# Substitutions in an antibody Fv against a fungal CHY-type domain protein

Target, a fungal CHY-type domain-containing protein: MASQSRSISSPPSPKAQTQSSDPQPTIHGISLTPLTQCAHWHSPLDIIAVKHACCRKFYACISCHNALETDHKPRVWEKKNWEEKAVFCGKCKRIWSVREYVNGENEEDGTPRCGDCGAGWNPGCKKHWGLYFDLEGGL

Starting Fv, heavy and light variable domains: VH: EVQLVQSGAEVKKPGESLKISCKGSGYTFRFTWTGWVRQMPGKGLEWMGIIDNLDSETRYSPSFQGQVTISADKSISTAYLQWSSLKASDTAMYYCARLRITSGQYFVLIWGQGTMVTVSS VL: DIQMTQSPSTLSASVGDRVTITCRASQSISDSLAWYQQRPGKAPKLLIYKASTLKSGVPSRFSGSGSGTEFTLTISSLQPDDFATYYCQHFDSETKQATFGQGTKVEIK

The predicted pose of the binder on its target:
């Protein structure tokens, strides 16, 4: 697969009759699939993109952000800003707040899932949440 | 299996202290809020307050502010409800609750089994 | 402060009946309403959130509707396990305060 820097504009969700009509952000990353999986993905469930606190742009992963953004340091979302709509579901295109994402484990199987379309998200991403979100509560 | 397991029933006298516990398992405790609900015998459900298990940010119902202490220890996935001086009117069932947050809304996703507290002379 | 009022307080019904329980908010809460079931001697459990969304694993005979100030919980064909007390709840995400309705007890006729 050829590695290319490009942006993908997300189309409106095909199931919009049950969802709010969120403005569709531009998703940045390297070699993106339609599900926002990038060249760095480790699982078919790597289908979310995160708006970064430092630049307010959506990237498929932290490695894509750091490769494409050379003029600033990454910053994490402080807890006071966790109401920001910053987590994009690659399946249904709905955007969730940081707070909703970190609270979102499915009670039946423990898998993080989109609250609207039910798509599974990679549970292993929790190991890297500290690269995006302030996990220590006012560090 | 997602569960909240509460400490066992308590029989106490007025003026005694008490700390009851709620241990969460099968989910990532520190990323959730824990709530507490009182149910007096034969009565409905009363909201007591909540704690963000991540940083211990706590919000009490006005009726319970200053009457109880809600706390959490995220290292052992456990929330607590504590009285410094019990009253007979504290006799009730106490439930802990794992909150879910979605679409900007909070609701109780999973309830603990309850801890009966009886306070009598 | 938002108050939640349920009606009726008690309802007698037979297996197979359609049962409707009403919850009224003192001011508009959009669709920010949950329903819980509490069987005698048991902890409550979630049935419905966001006014009409059925929790996974809850039987399809349960449904919720409403928005703003008026909400209903409907059991389309009452089953033996449905004799319980039902509570509505609103949670105010800004103040982090919750209010339960006073409950509706569904008893066997």
């Amino acid at each position: 697969m050829a590695s290319q820097s490009r942006s993908i504009s997300s189309p409106p969700s095909p199931k919009a009759q049950t969802q709010s009509s969120d403005p569709q952000p531009t998703i940045h990353g390297i070699s993106l699939t339609p599900l926002t999986q990038c060249a760095h993905w480790h699982s078919p469930l790597d289908i979310i993109a995160v708006k970064h606190a430092c630049c307010r742009k959506f990237y498929a992963c932290i490695s894509c952000h750091n490769a494409l953004e050379t003029d600033h340091k990454p910053r994490v979302w402080e807890k006071k800003n966790w109401e920001e709509k910053a987590v994009f579901c690659g399946k249904c295109k709905r955007i969730w707040s940081v707070r909703e994402y970190v609270n979102g484990e499915n009670e039946e199987d423990g898998t993080p899932r989109c609250g609207d379309c039910g798509a599974g998200w990679n549970p292993g991403c929790k190991k890297h949440w500290g690269l995006y979100f302030d996990l220590e509560g006012g560090l | 299996e997602v569960q909240l397991v509460q400490s066992g029933a308590e029989v106490k006298k007025p003026g005694e202290s008490l700390k009851i516990s709620c241990k969460g398992s099968g989910y990532t405790f520190r990323f959730t809020w824990t709530g507490w609900v009182r149910q007096m015998p034969g009565k409905g459900l009363e909201w007591m307050g909540i704690i963000d298990n991540l940083d211990s940010e706590t919000r009490y119902s006005p009726s319970f502010q200053g009457q109880v202490t809600i706390s959490a220890d995220k290292s052992i996935s456990t929330a607590y409800l504590q009285w410094s001086s019990l009253k007979a009117s504290d006799t009730a069932m106490y439930y802990c609750a794992r909150l879910r947050i979605t679409s900007g809304q909070y609701f109780v996703l999973i309830w603990g089994q309850g801890t009966m507290v009886t306070v009598s002379s | 402060d938002i108050q939640m009022t349920q009606s009726p307080s008690t309802l007698s019904a037979s297996v197979g009946d359609r049962v409707t329980i009403t919850c009224r908010a003192s001011q508009s809460i959009s669709d920010s309403l949950a329903w819980y079931q509490q069987r005698p001697g048991k902890a409550p459990k979630l049935l419905i959130y966001k006014a009409s969304t059925l929790k996974s694993g809850v039987p399809s005979r349960f449904s919720g509707s409403g928005s703003g100030t008026e909400f209903t919980l409907t059991i389309s064909s009452l089953q033996p396990d449905d004799f319980a007390t039902y509570y509505c709840q609103h949670f105010d995400s800004e103040t982090k305060q919750a209010t339960f309705g006073q409950g509706t007890k569904v008893e066997i006729k």

In the starting model, heavy CDR-H2 met target K79, W82 and R99, while CDR-H1 and CDR-H3 lay along the target's R99–N103 helix and the acidic loop after it. CDR-H1 also reached target K126, W129 and L135. Numbering is sequential along each chain, and binder residues are marked heavy or light. All structures and outcomes were computed, and none was confirmed by experiment.

## Heavy L54Y and S103N

The heavy L54Y/S103N mutant was predicted to bind far less strongly than the starting design. Heavy L54 had rested against target W82, and heavy S103 had made a backbone hydrogen bond to target E100. The mutant could not be placed reliably, so the loss could not be traced to either substitution.

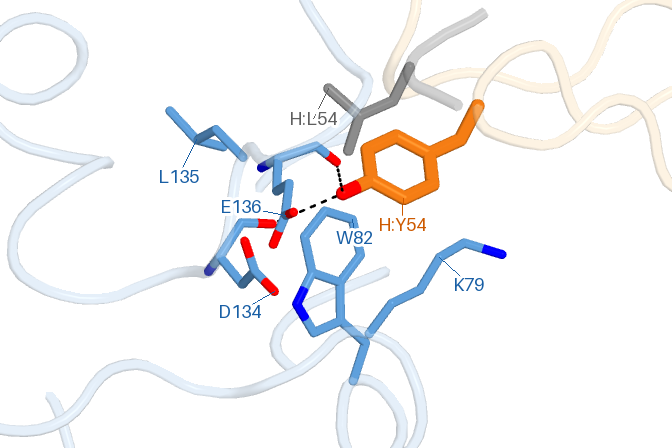
Heavy L54Y near target K79, W82 and L135, with the old side chain gray, the new one orange and target residues blue. Only one of the repeated predictions is pictured each time, with dashes for its possible hydrogen bonds; only those that persist from model to model count as bonds in the text.

## Heavy T28S, L54I and I101V

Here heavy T28S, L54I and I101V were examined, and together they enhanced predicted binding. Heavy I54 kept target W82 and added L135 and G137, suggesting that its branched shape suited this largely nonpolar patch. Heavy S28 and V101 preserved their predecessors' contacts. Elsewhere, heavy R100 gained a hydrogen bond to the target N103 backbone, and light S56 lost one to target E108. No substitution could be credited alone, and all three entered the current lead.

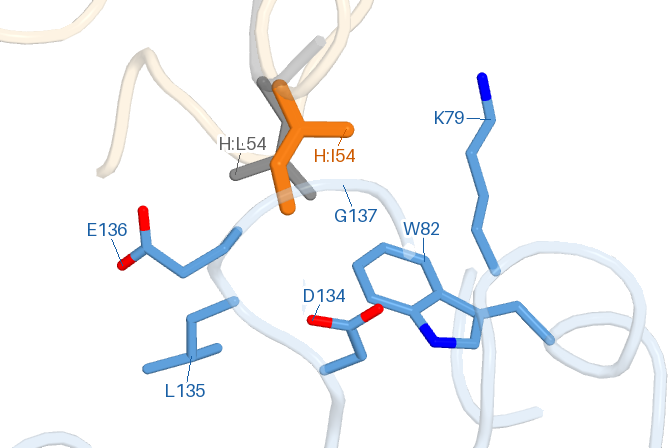
Heavy L54I beside target W82, L135 and G137.

## Heavy S28N, I54F and V101I

Once heavy S28N, I54F and V101I were made, the Fv was expected to grip far more loosely than the current lead. With no dependable model, the fate of heavy S28's hydrogen bonds to target E105 and K126 was unknown. Both mutants with an aromatic at heavy 54 had now fared badly, which might reflect crowding near target W82, though each carried other changes.

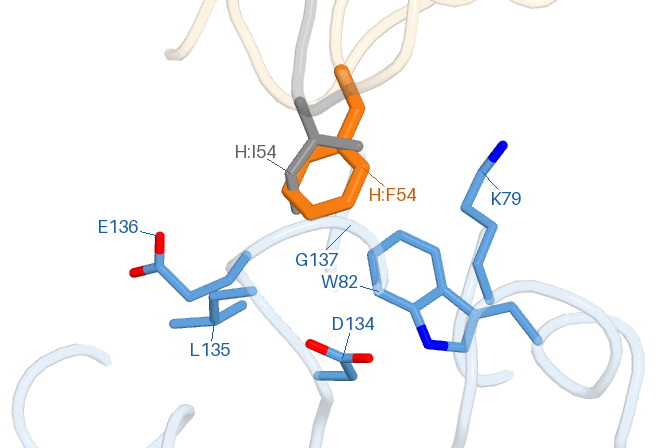
Heavy I54F near target K79, W82 and L135.

## Heavy S28T and E57D

Given heavy S28T and E57D, the Fv was predicted to bind much worse, and its position on the target became uncertain. Heavy E57 had formed a salt bridge with target K79, which the shorter aspartate might struggle to reach. Since heavy T28 had fitted in the starting design, E57D was the likelier cause, although it was not tested alone.

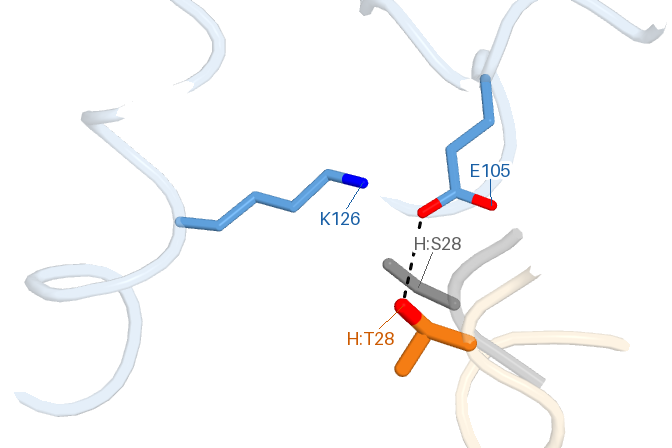
Heavy S28T with target E105 and K126.

## Heavy F31L, I54N and G104E

The predicted effect of heavy F31L, I54N and G104E was severely detrimental, and no trustworthy complex emerged. Heavy F31 had lain against target W82, V102, W129 and L135, sharing part of that surface with heavy I54. Heavy G104 had hydrogen-bonded through its backbone to target E100. Reduced hydrophobic contact or a new negative charge beside that glutamate could each have contributed.

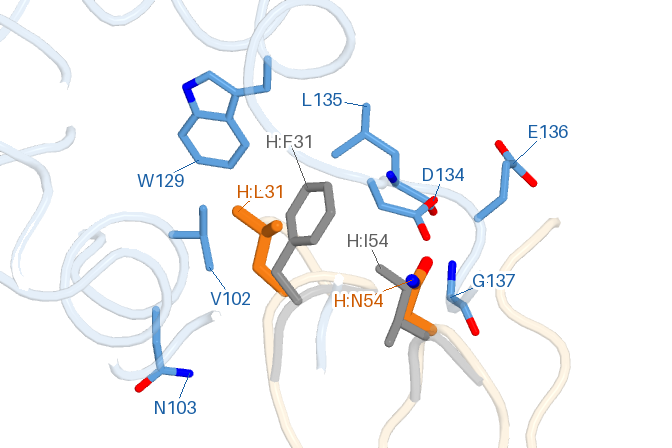
Heavy F31L and I54N, laid onto the earlier design's pose, near target V102, W129 and L135.

## Heavy R98K and Y106N

The heavy R98K/Y106N mutant was computed to bind far less strongly. Heavy R98 had donated a hydrogen bond to the target E105 backbone, whereas heavy Y106 had only grazed target E83 and R99. The mutant had no reliable placement, and these modest contacts did not explain so large a drop.

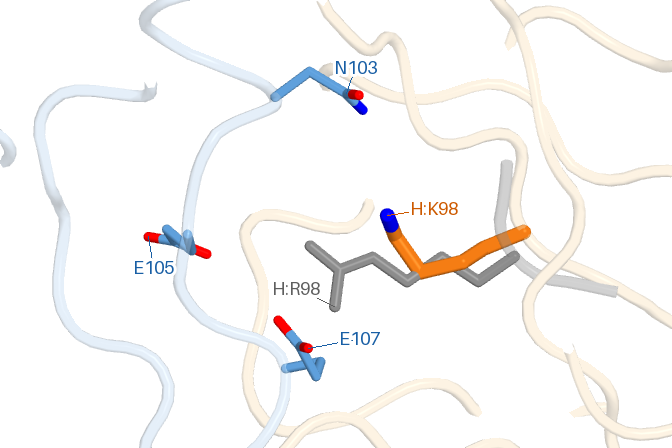
Heavy R98K, laid onto the earlier design's pose, near target N103, E105 and E107.

## Heavy S103L

Heavy S103L was examined alone, and it enhanced predicted binding. The backbone hydrogen bond to target E100 survived, and the leucine also reached target R94 and W96 in the strands. An indole ring and the aliphatic stem of an arginine offer nonpolar surface that serine had left unused, which plausibly accounted for the gain. Heavy L103 joined the current lead.

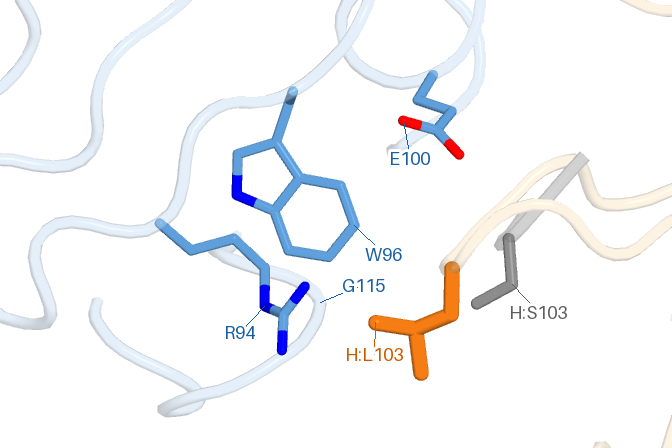
Heavy S103L with target R94, W96 and E100.

## Heavy Y27R, F31L and R100Y

With heavy Y27R, F31L and R100Y in place, the expected grip was much looser than the current lead's, and the binding geometry was unresolved. Heavy Y27 had only brushed target E105, while heavy R100 had hydrogen-bonded to the backbone of target N103 and E105. F31L had now appeared in two poor mutants, raising the possibility that leucine fitted badly between target W82 and W129, but neither isolated it.

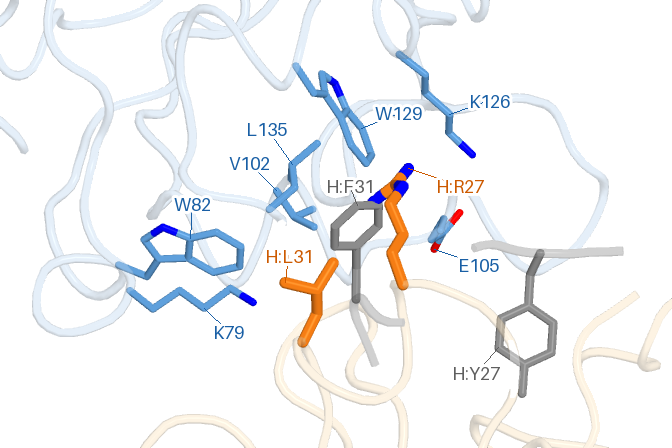
Heavy F31L and Y27R near target W82, V102, E105 and W129.

## Heavy S28T and F31M

Given heavy S28T and F31M, the Fv was predicted to bind better. Heavy T28 kept the hydrogen bonds to target E105 and K126 and added contact with W129, presumably through its methyl group. Heavy M31 covered target W82, V102, W129 and L135 as phenylalanine had, perhaps helped by a long, flexible side chain. Its backbone bond to target N103 disappeared, while heavy L99 gained one. The pair was carried forward with the credit undivided.

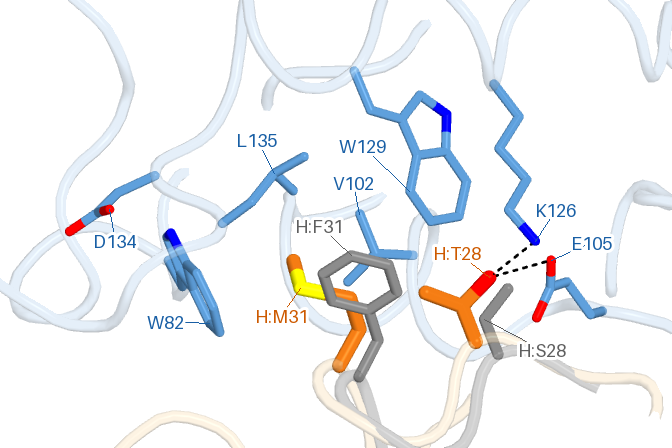
Heavy F31M and S28T among target W82, V102, E105, K126 and W129.

## Heavy D55Q and L103F

The computed effect of heavy D55Q and L103F was strongly detrimental, leaving no credible arrangement of the complex. Glutamine removed the charge behind heavy D55's salt bridge to target K79. Phenylalanine put a rigid ring where heavy L103 had fitted against target R94 and W96. Either change might have been responsible.

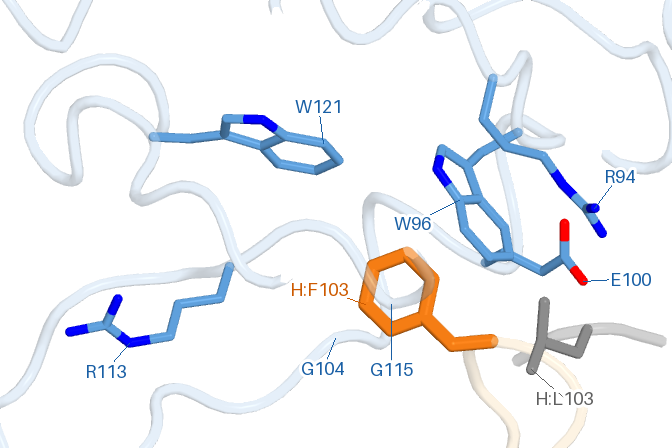
Heavy L103F near target R94, W96 and E100.

## Heavy T28Q and R98H

The heavy T28Q/R98H mutant was predicted to bind far less strongly. Heavy Q28 lost the hydrogen bonds to target E105 and K126, as though too long to take threonine's place. Heavy H98 lost the bond to the target E105 backbone and only skimmed N103. Heavy V2 also left target E107 and D109, and heavy R100 traded its bond to target N103 for a salt bridge with E107.

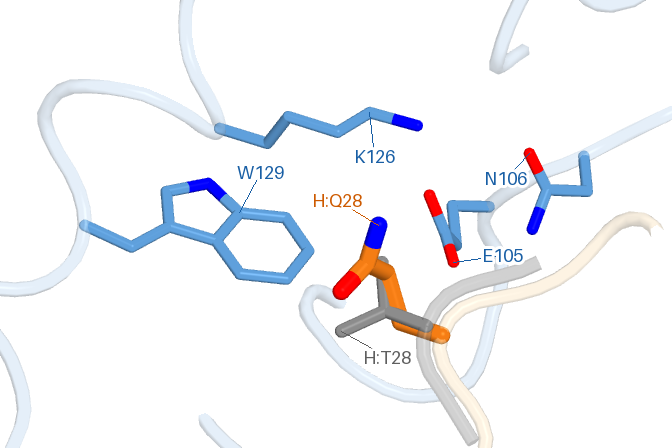
Heavy T28Q with target E105, N106, K126 and W129.

## Heavy R98Y

Here heavy R98Y was examined, and predicted binding was essentially unaffected. Tyrosine gave up the hydrogen bond to the target E105 backbone, but new backbone bonds, from heavy E1, V2 and M31 to target E108, E107 and R99 respectively, may have compensated. Arginine thus seemed dispensable here, which cast more suspicion on T28Q in the preceding mutant. The current lead kept heavy R98.

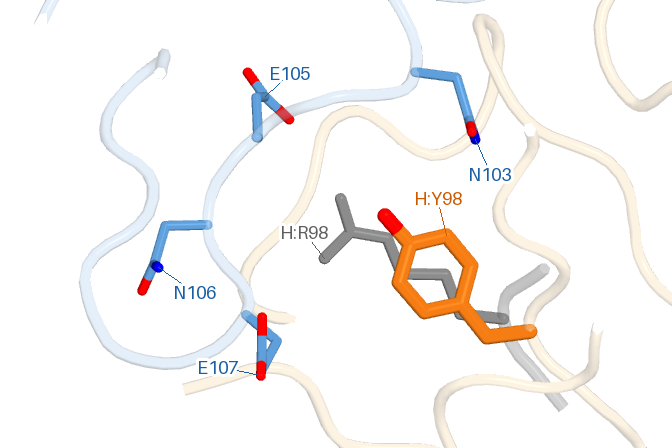
Heavy R98Y near target N103, E105 and E107.

## Heavy R100Y and L109I

Once heavy R100Y and L109I were made, the Fv was expected to grip more tightly than the current lead. Heavy Y100 lay against target G104 and hydrogen-bonded to its backbone, replacing arginine's bonds to target N103 and E105. Glycine leaves the backbone exposed, which may suit a flat ring. Heavy I109 kept the contact with target E107. Heavy T32 and R98 gained contacts with target N103 as heavy L99 lost its own, and heavy M31 bonded to target R99. Both substitutions were retained, with their separate contributions unknown.

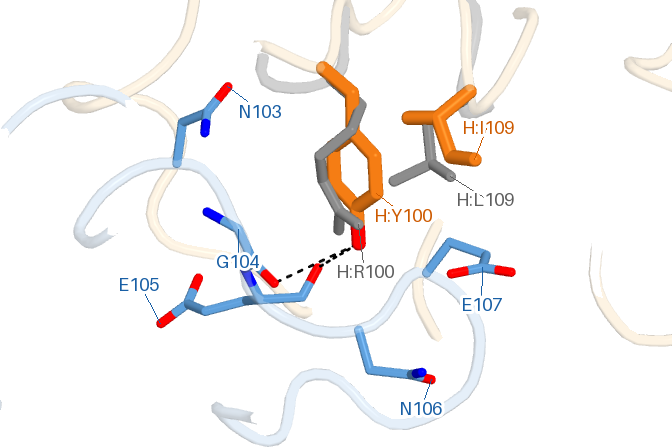
Heavy R100Y and L109I along target N103, G104, E105 and E107.

## Heavy Y100G and L103S

Given heavy Y100G and L103S, the Fv was predicted to bind worse. Heavy G100 lost the hold on target G104, and heavy S103 kept its backbone bond to target E100 but no longer reached R94 or W96, reversing the earlier gain in contact. Heavy V101's bond to target N103 and light K55's salt bridge with target E107 also vanished. The current lead stood.

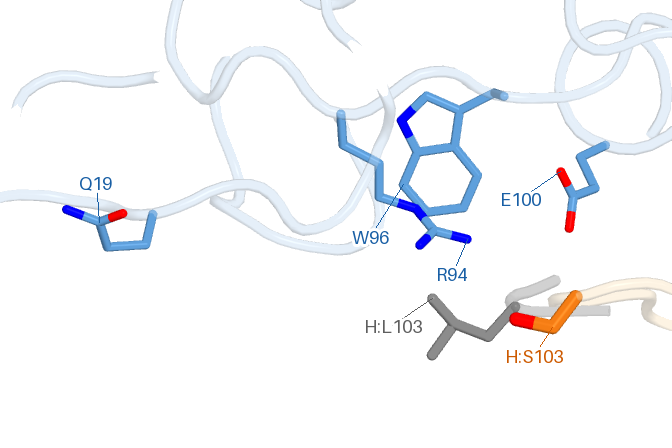
Heavy L103S with target R94, W96 and E100.

## Heavy I54V and Y100R

The predicted effect of heavy I54V and Y100R was detrimental. The smaller heavy V54 kept target W82 and E136 but lost K79, L135 and G137. Heavy R100 regained its bonds to the target N103 and E105 backbone and formed a salt bridge with E107, while heavy R30 lost one with target E136. The added polar contacts apparently did not offset the losses, and neither substitution was kept.

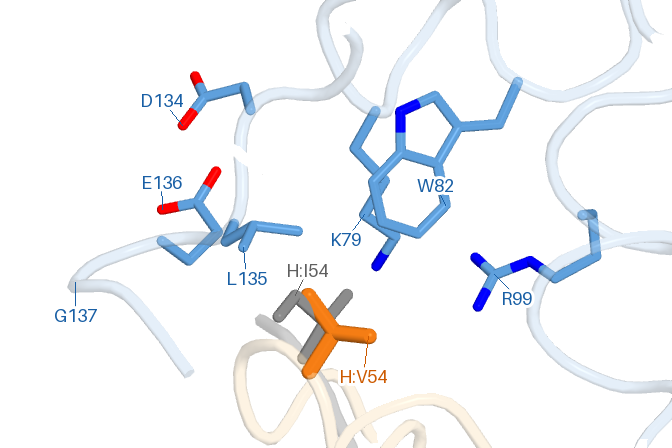
Heavy I54V near target K79, W82, L135 and G137.

## The final design and what the target wants

The best design carried heavy F31M, L54I, R100Y, I101V, S103L and L109I, with heavy T28 restored. Its interface was confidently modelled, and its predicted binding was far better than the start's.

Final Fv: VH: EVQLVQSGAEVKKPGESLKISCKGSGYTFRMTWTGWVRQMPGKGLEWMGIIDNIDSETRYSPSFQGQVTISADKSISTAYLQWSSLKASDTAMYYCARLYVTLGQYFVIIWGQGTMVTVSS VL: DIQMTQSPSTLSASVGDRVTITCRASQSISDSLAWYQQRPGKAPKLLIYKASTLKSGVPSRFSGSGSGTEFTLTISSLQPDDFATYYCQHFDSETKQATFGQGTKVEIK

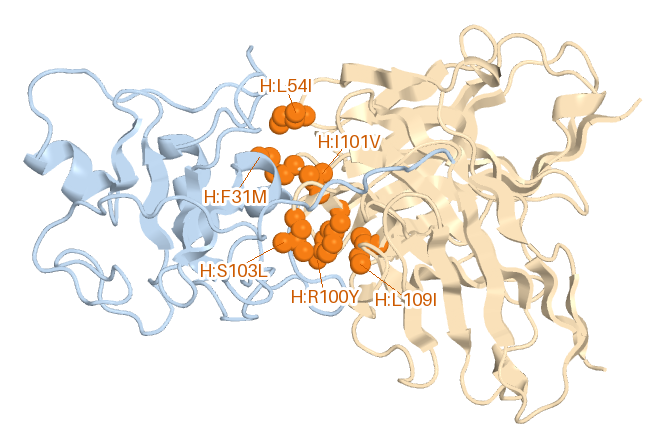
The whole final complex, with the target pale blue, the binder pale orange and side chains differing from the start as orange spheres.

The predictions favored well-fitted nonpolar side chains: methionine at heavy 31 against target W82, V102, W129 and L135, isoleucine at heavy 54 beside target W82 and L135, and leucine at heavy 103 on target R94 and W96. Only that leucine's benefit was isolated.

Around these, the favored design kept acidic heavy D52, D55 and E57 at target K79 and a small hydroxyl residue at heavy 28 for target E105 and K126. Heavy Y100 covered target G104, the CDR-H3 backbone bonded to target E100 and N103, and light K55 paired with target E107. Heavy 98 accepted arginine or tyrosine.

The predictions argued against aromatic, polar or smaller residues at heavy 54, leucine at heavy 31, amides at heavy 28, glycine at heavy 100, phenylalanine or small polar residues at heavy 103, and shortening or neutralizing the acids facing target K79. Most of these warnings came from combined substitutions and remain inferences.